# Side-chain changes at the interface of a minibinder with a glutaredoxin

A methionine in a loop of Erysipelothrix glutaredoxin marks the site engaged here by a 74-residue helical minibinder. All structures are computer models, and the binding effects are predicted from them, not measured.

Target sequence: MTKIMMLTQDNCPKCMALKNYLELGLRNKYAEHIEVVKREDDPERFKSIALEHGIMATPVLIGGGEVLVDTNPSKVNAFFEKII

Starting binder: DDDDDDDFDPQDAENLKAFLDIYMEELEKMKKNGGSSPAKIKRIKKQIKKAAKMYAKAQGNDADAFEKFMKKIR

Predicted starting complex, target first:
Amino acid sequence: MTKIMMLTQDNCPKCMALKNYLELGLRNKYAEHIEVVKREDDPERFKSIALEHGIMATPVLIGGGEVLVDTNPSKVNAFFEKII
Amino acid sequence: DDDDDDDFDPQDAENLKAFLDIYMEELEKMKKNGGSSPAKIKRIKKQIKKAAKMYAKAQGNDADAFEKFMKKIR
Repeated sequence: MTKIMMLTQDNCPKCMALKNYLELGLRNKYAEHIEVVKREDDPERFKSIALEHGIMATPVLIGGGEVLVDTNPSKVNAFFEKII
Repeated sequence: DDDDDDDFDPQDAENLKAFLDIYMEELEKMKKNGGSSPAKIKRIKKQIKKAAKMYAKAQGNDADAFEKFMKKIR
């Protein structure tokens, strides 16, 4: 199945908002497709992905050859519908 | 929304700093190891430049902060 990476970190209100939207707004519809990469839990993998894709903010969604930086609900919905 | 479109969150500046630290550290590893290609070094310098601009903007267009990062990457 297609996997989407979500880069996240602690002390990140926007990261929390995205997590809440995915869990509560979307009712975990895409949970099986999401692999969470948290800077505090796996710093080497987080760093590698950030360097590869030129990431400069969290949260981001990465998958299907695309990177979504502005993770508002409308764009998140479109991102998953395009890829999943 | 409360007319706070530009309100930012000091958190965004702190997050940019974390990414700058990541990119600067990687550049130092590339210089130290001497095995990295010029193309990889150029790409990471470009990313540092972009992140430094965003960071300076988040700090109220702090030109000194931007110049310090640009000085490190030449």

This methionine, target M56, initially meets L16 and F19 of binder helix 1 and K50, A51 and M54 of helix 2. Helix 1 also lies against the target helix bearing F46, K47, A50 and L51. Each trial changes the reference, the best binder so far, and is compared with it. Changes carry forward only where stated.

## The contact face of helix 1

In trial 1, Q11→H + Y23→N + E26→A, predicted recognition of the target is poorer than in the reference. Binder Q11 originally hydrogen-bonds to the target backbone at N11, and binder Y23 does so at A50 and I55, while Y23 and E26 both cover target L51. The variant cannot be placed reliably, perhaps because the shorter side chains no longer reach these partners.

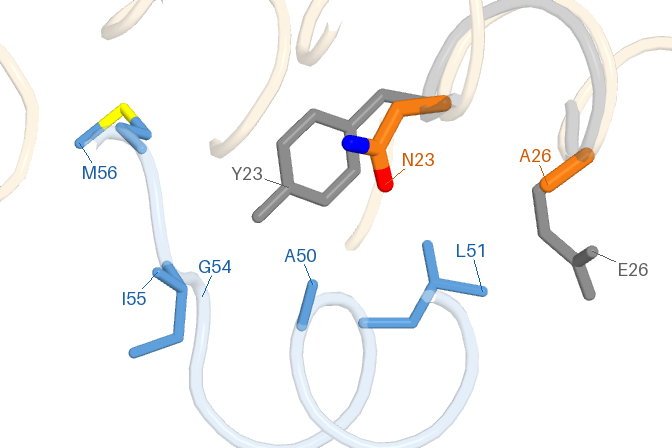
Y23→N + E26→A on the reference pose near target A50, L51 and I55, with old side chains gray, new ones orange and target residues blue. The close-ups each come from a single predicted structure, whose polar contacts are dashed; the discussion ignores those that don't recur across predictions.

In trial 2, D9→N + Y23→L + E26→V appears to compromise predicted binding severely, leaving no dependable pose. Binder D9 has no steady contact to lose. Leucine keeps position 23 hydrophobic, but its side chain cannot supply tyrosine's hydrogen bonds, which may contribute.

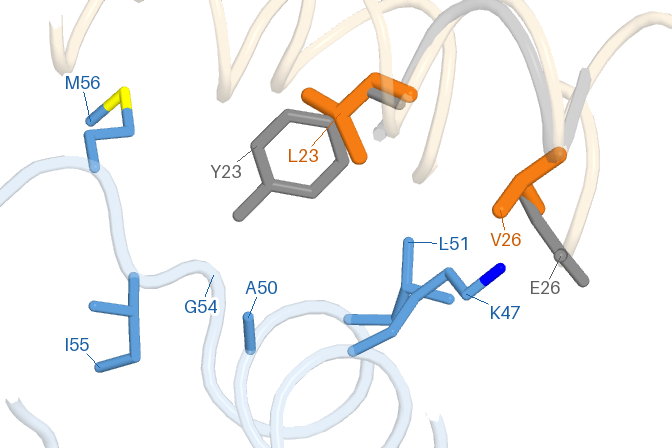
Y23→L + E26→V on the reference pose, near target A50, L51, G54 and I55.

Trial 3, F19→L + E26→Q + Q47→V, is predicted to be strongly affinity-reducing. Binder F19 normally nestles among target F46, A50 and I55 through T58, whereas binder Q47 only grazes the target. Leucine may underfill this largely nonpolar pocket, although the variant's placement is uncertain.

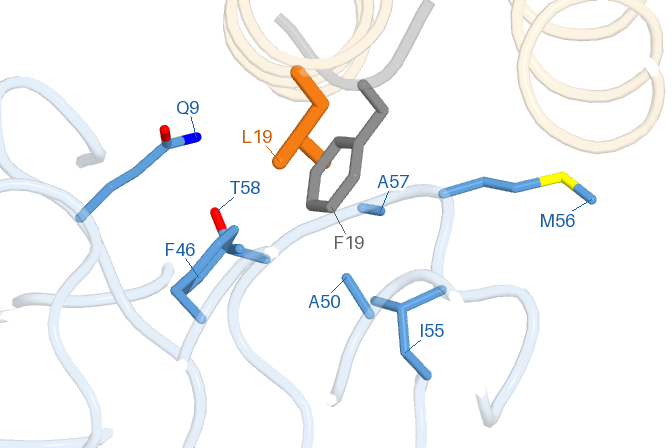
F19→L among target F46, A50, I55 and M56.

The trial 4 variant, Q11→F + Y23→Q + E25→Q, is modelled as a far weaker binder, without a reliable pose. It removes the amide that bonds to target N11, the ring against target L51 and G54, and the charge paired with target K47. Any of these losses could matter.

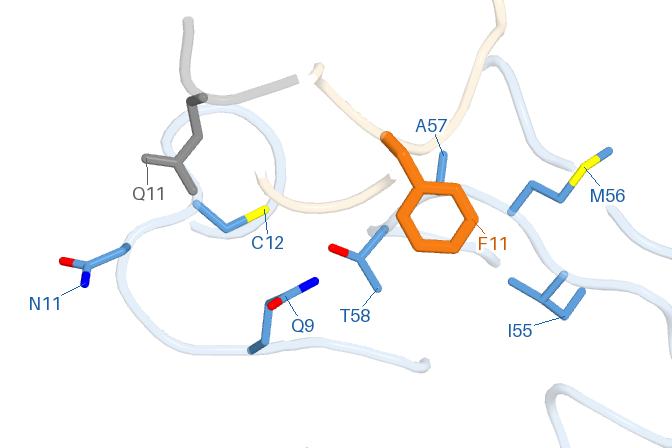
Q11→F on the reference pose, near target N11, C12 and A57.

## Around the methionine loop

In trial 5, Y23→W + Q47→K + A51→L, predicted recognition improves, and the variant becomes the reference. Binder W23 retains contact with target L51 and G54 and a hydrogen bond to the I55 backbone, though not to A50. Binder K47 and L51 both rest against target M56, plausibly enclosing it better.

Elsewhere, binder N15 gains hydrogen bonds to target D10, N11 and R39, while binder D12 loses its salt bridge to target K14 and binder F19 leaves target A50. No single change can be credited.

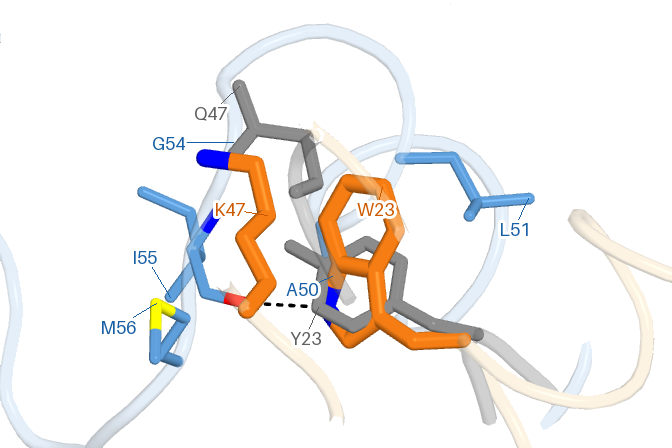
Y23→W + Q47→K beside target L51, G54, I55 and M56.

In trial 6, Q11→A + L16→I appears neutral for predicted binding. Binder Q11, now against target A57, loses that seemingly dispensable contact. Neither residue at position 16 engages the target steadily.

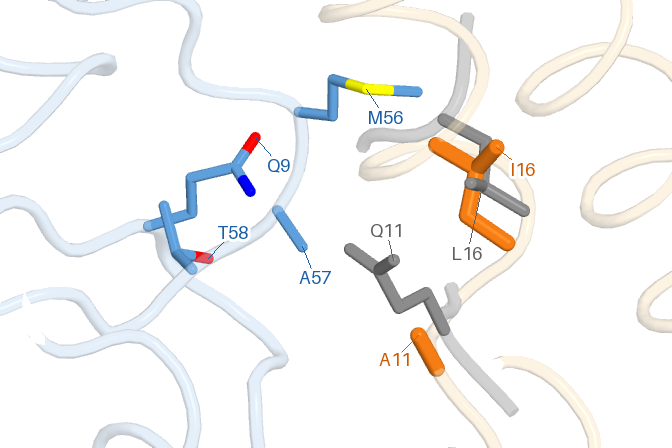
Q11→A + L16→I near target Q9, M56 and A57.

Trial 7, E14→V + I22→V + K47→S, is computed to be strongly affinity-reducing, and its pose is unresolved. In the reference, binder E14 makes only glancing contacts, but I22 lies against target F46, K47 and L51, and binder K47 against target M56. Shortening the latter two side chains may loosen both patches.

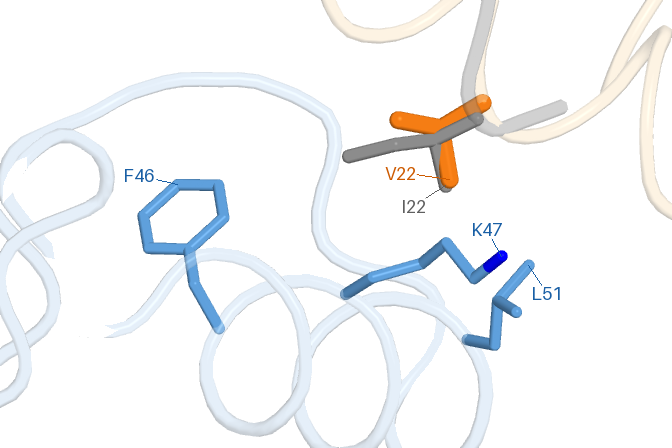
I22→V facing target F46, K47 and L51.

The trial 8 variant, K47→E + L51→Y, is modelled as a weaker binder. Binder Y51 still meets target M56 and W23 gains contact with it, but binder E47 only brushes it and K50 loses touch. The long lysine side chains may suit the methionine better.

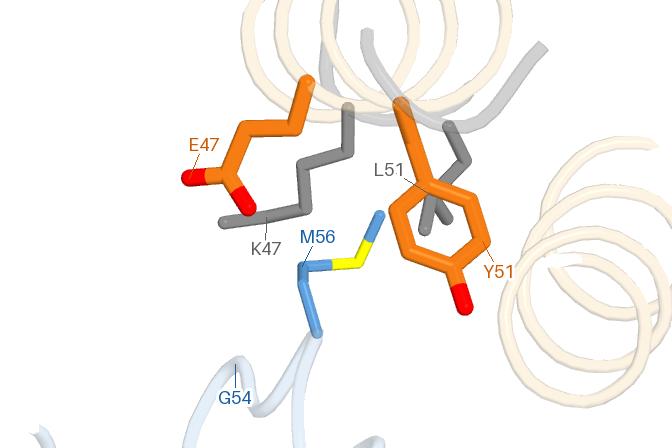
K47→E + L51→Y beside target G54 and M56.

In trial 9, I44→V + K50→R, predicted recognition is about equal to that of the reference. Binder position 44 stays off the interface, and R50 preserves the contact with target M56, presumably because arginine also has a hydrocarbon stem.

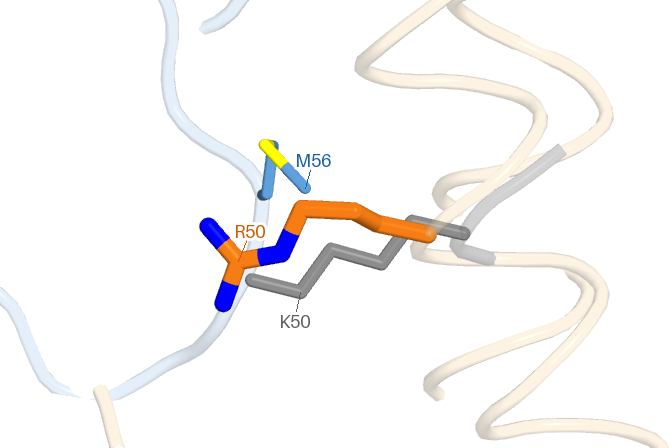
K50→R beside target M56.

## The nonpolar pocket and its rim

In trial 10, F19→D + E25→S appears to compromise predicted binding severely, and no trustworthy pose emerges. Aspartate would bury a charge beside target F46 and I55, which is usually costly, and serine cannot keep the salt bridge to target K47.

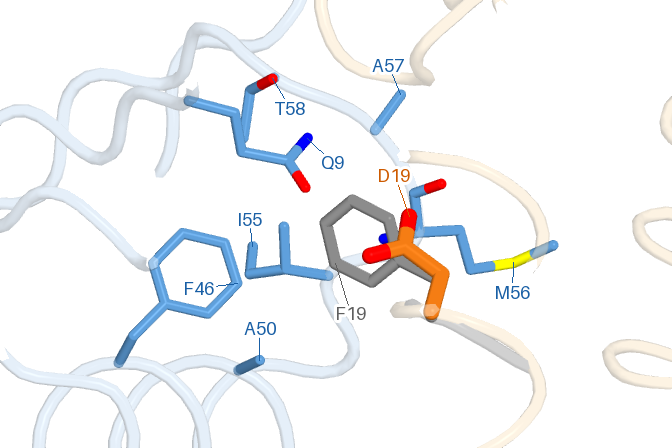
F19→D on the reference pose, among target F46, I55 and M56.

Trial 11, A18→S + E26→D + K47→H, is predicted to be strongly affinity-reducing, and the binder shifts. Its position 18 trades contact with target R39 for a hydrogen bond to Q9. Binder D26 leaves target L51 to pair with target K47, close to the like-charged target E44. Binder H47 moves from target M56 to target L51, G54 and the I55 backbone. These new contacts apparently fail to offset the losses, which include binder N15's bonds to the target backbone.

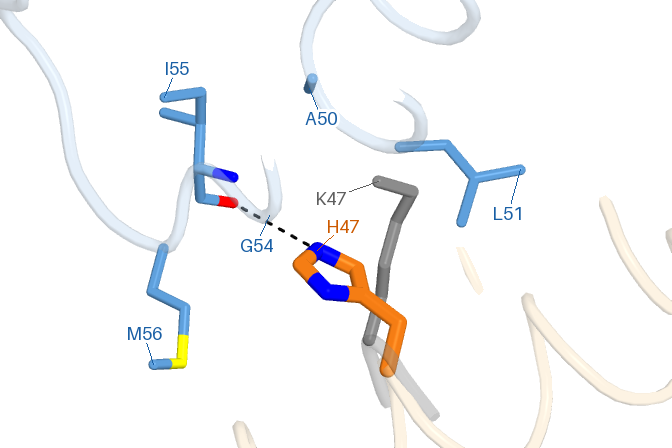
K47→H near target L51, G54, I55 and M56, with the old binder laid onto the new pose.

The trial 12 variant, F19→W + K47→F, is modelled as a far weaker binder of uncertain placement. Tryptophan may be too large for the pocket beside target F46, although replacing the lysine against target M56 could also contribute.

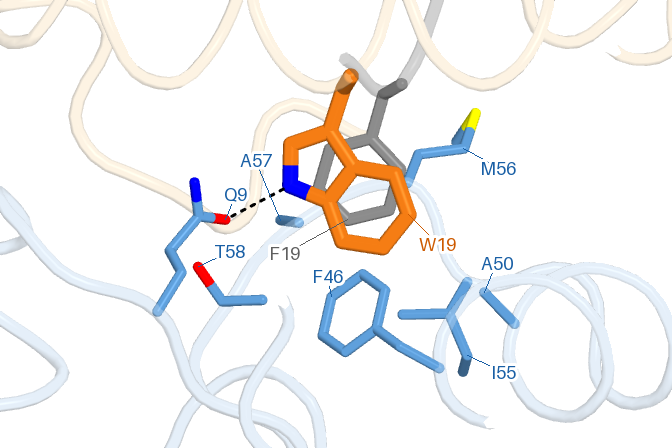
F19→W among target F46, I55, M56 and T58.

In trial 13, E14→P + F19→Y + E26→Q, predicted recognition is far poorer, again without a settled pose. Tyrosine would add a hydroxyl to the pocket that phenylalanine occupies, and proline may distort helix 1. Their effects cannot be separated from that of the change beside target L51.

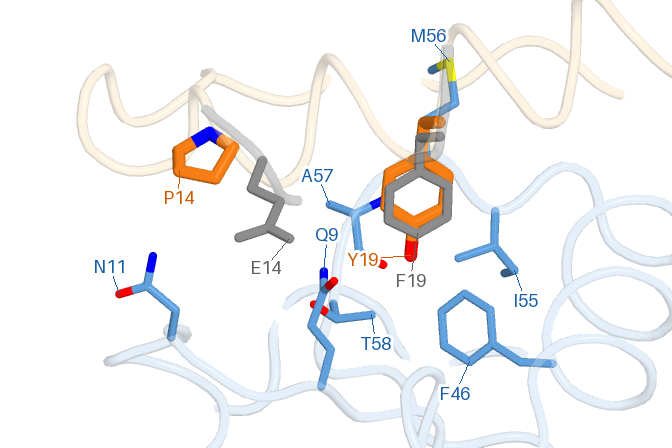
F19→Y + E14→P near target Q9, N11, F46 and I55.

## The polar edges

In trial 14, E25→D + F69→Y appears to boost predicted binding, and both changes enter the reference. Binder D25 keeps the salt bridge to target K47, and position 69 in helix 3 has no steady target contact before or after. The contacts do not explain the gain.

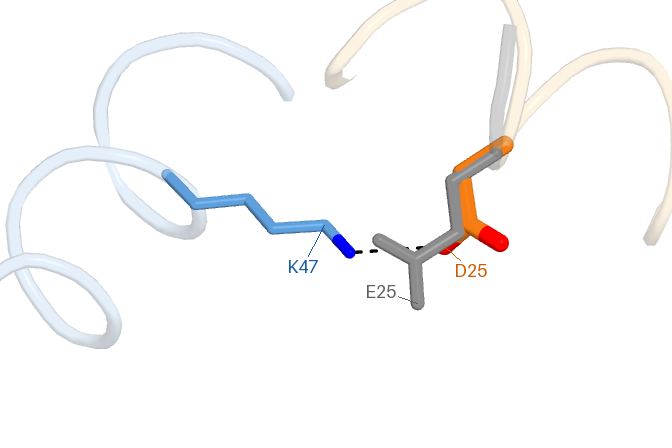
E25→D opposite target K47.

Trial 15, D9→S + Q11→A + M54→R, is computed to be affinity-enhancing and supplies the new reference. Binder D9, by now salt-bridged to target K14, gives up that pairing, and binder D12 loses contact with target N11. Binder position 11 leaves target A57 and only skims N11, while R54 brushes target M56 and A57, where binder M54 has ceased to make steady contact. These contacts offer no clear reason for the gain.

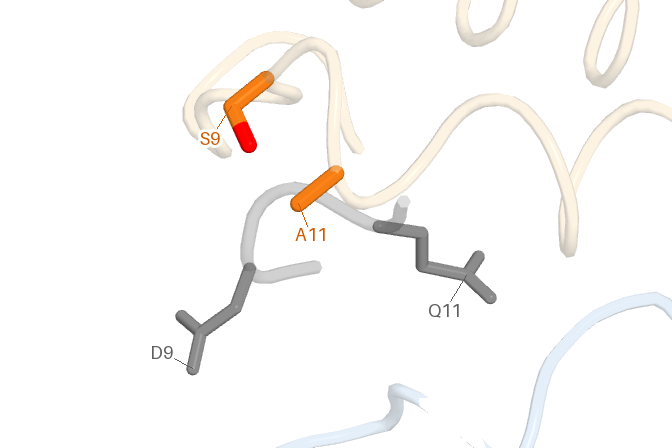
Q11→A + D9→S, with the old binder laid onto the new pose and no target residue close enough to draw.

The trial 16 variant, N15→E + A63→P + K72→M, is modelled as a weaker binder. Binder N15 hydrogen-bonds to target R39 and the backbone of D10 and N11, whereas E15 stays against target Q9 but bonds to T58 instead. The helix 3 changes make no steady target contact, though proline could disturb the fold.

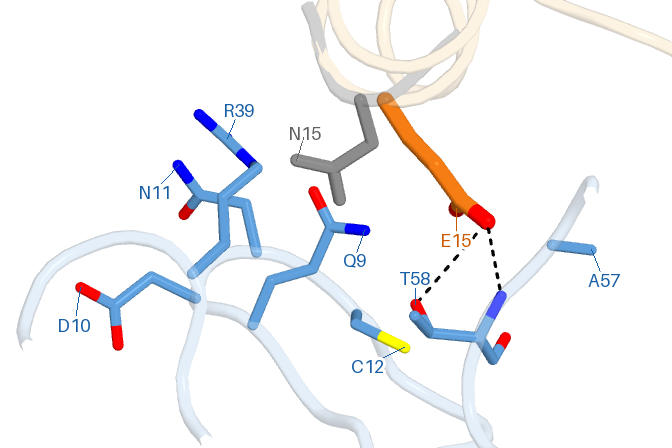
N15→E among target Q9, D10, N11, R39 and T58.

In trial 17, P10→L + N15→E, predicted recognition is poorer than in the reference. Binder position 10 stays off the interface, and E15 again switches to target T58. The repetition implicates the shared change, plausibly because asparagine's amide both donates and accepts hydrogen bonds, while a carboxylate only accepts them.

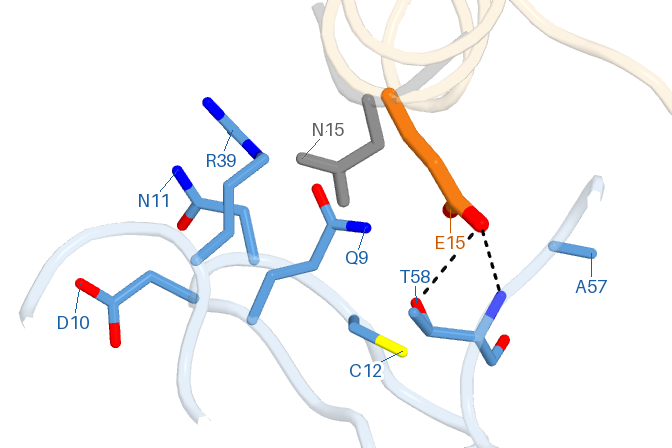
N15→E beside target D10, N11, R39 and T58.

## The whole interface

The best design is that of trial 15, predicted to bind far better than the start. It carries D9→S + Q11→A + Y23→W + E25→D + Q47→K + A51→L + M54→R + F69→Y.

Final binder: DDDDDDDFSPADAENLKAFLDIWMDELEKMKKNGGSSPAKIKRIKKKIKKLAKRYAKAQGNDADAFEKYMKKIR

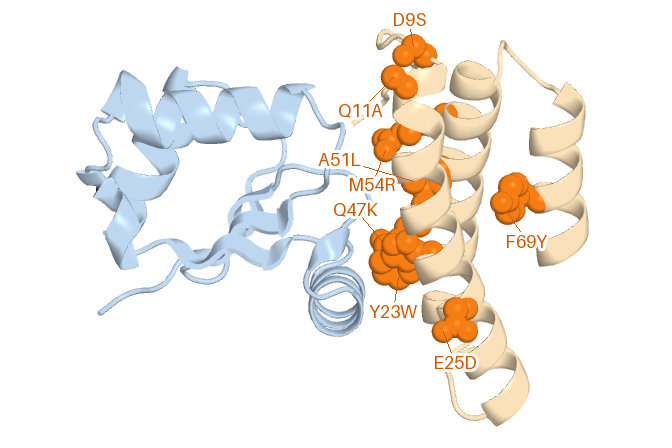
The final complex, with the target pale blue, the binder pale orange and side chains that differ from the start as orange spheres.

Because every trial combines changes, preferences at single positions are inferences. On binder helix 1, the predictions favor phenylalanine at 19 for the pocket beside target F46, isoleucine at 22 against the target helix, and an aromatic hydrogen-bond donor such as tryptophan at 23 for the target's I55 backbone. Around this core they favor asparagine at 15 for target D10, N11 and R39, an acid at 25 for target K47, and glutamate at 26 against target L51. On helix 2, they favor long aliphatic segments around target M56: lysine at 47, lysine or arginine at 50, and leucine at 51. They disfavor variants that resize or add polarity to binder F19, shorten position 22, remove the ring at 23, replace the lysine at 47, or put glutamate at 15.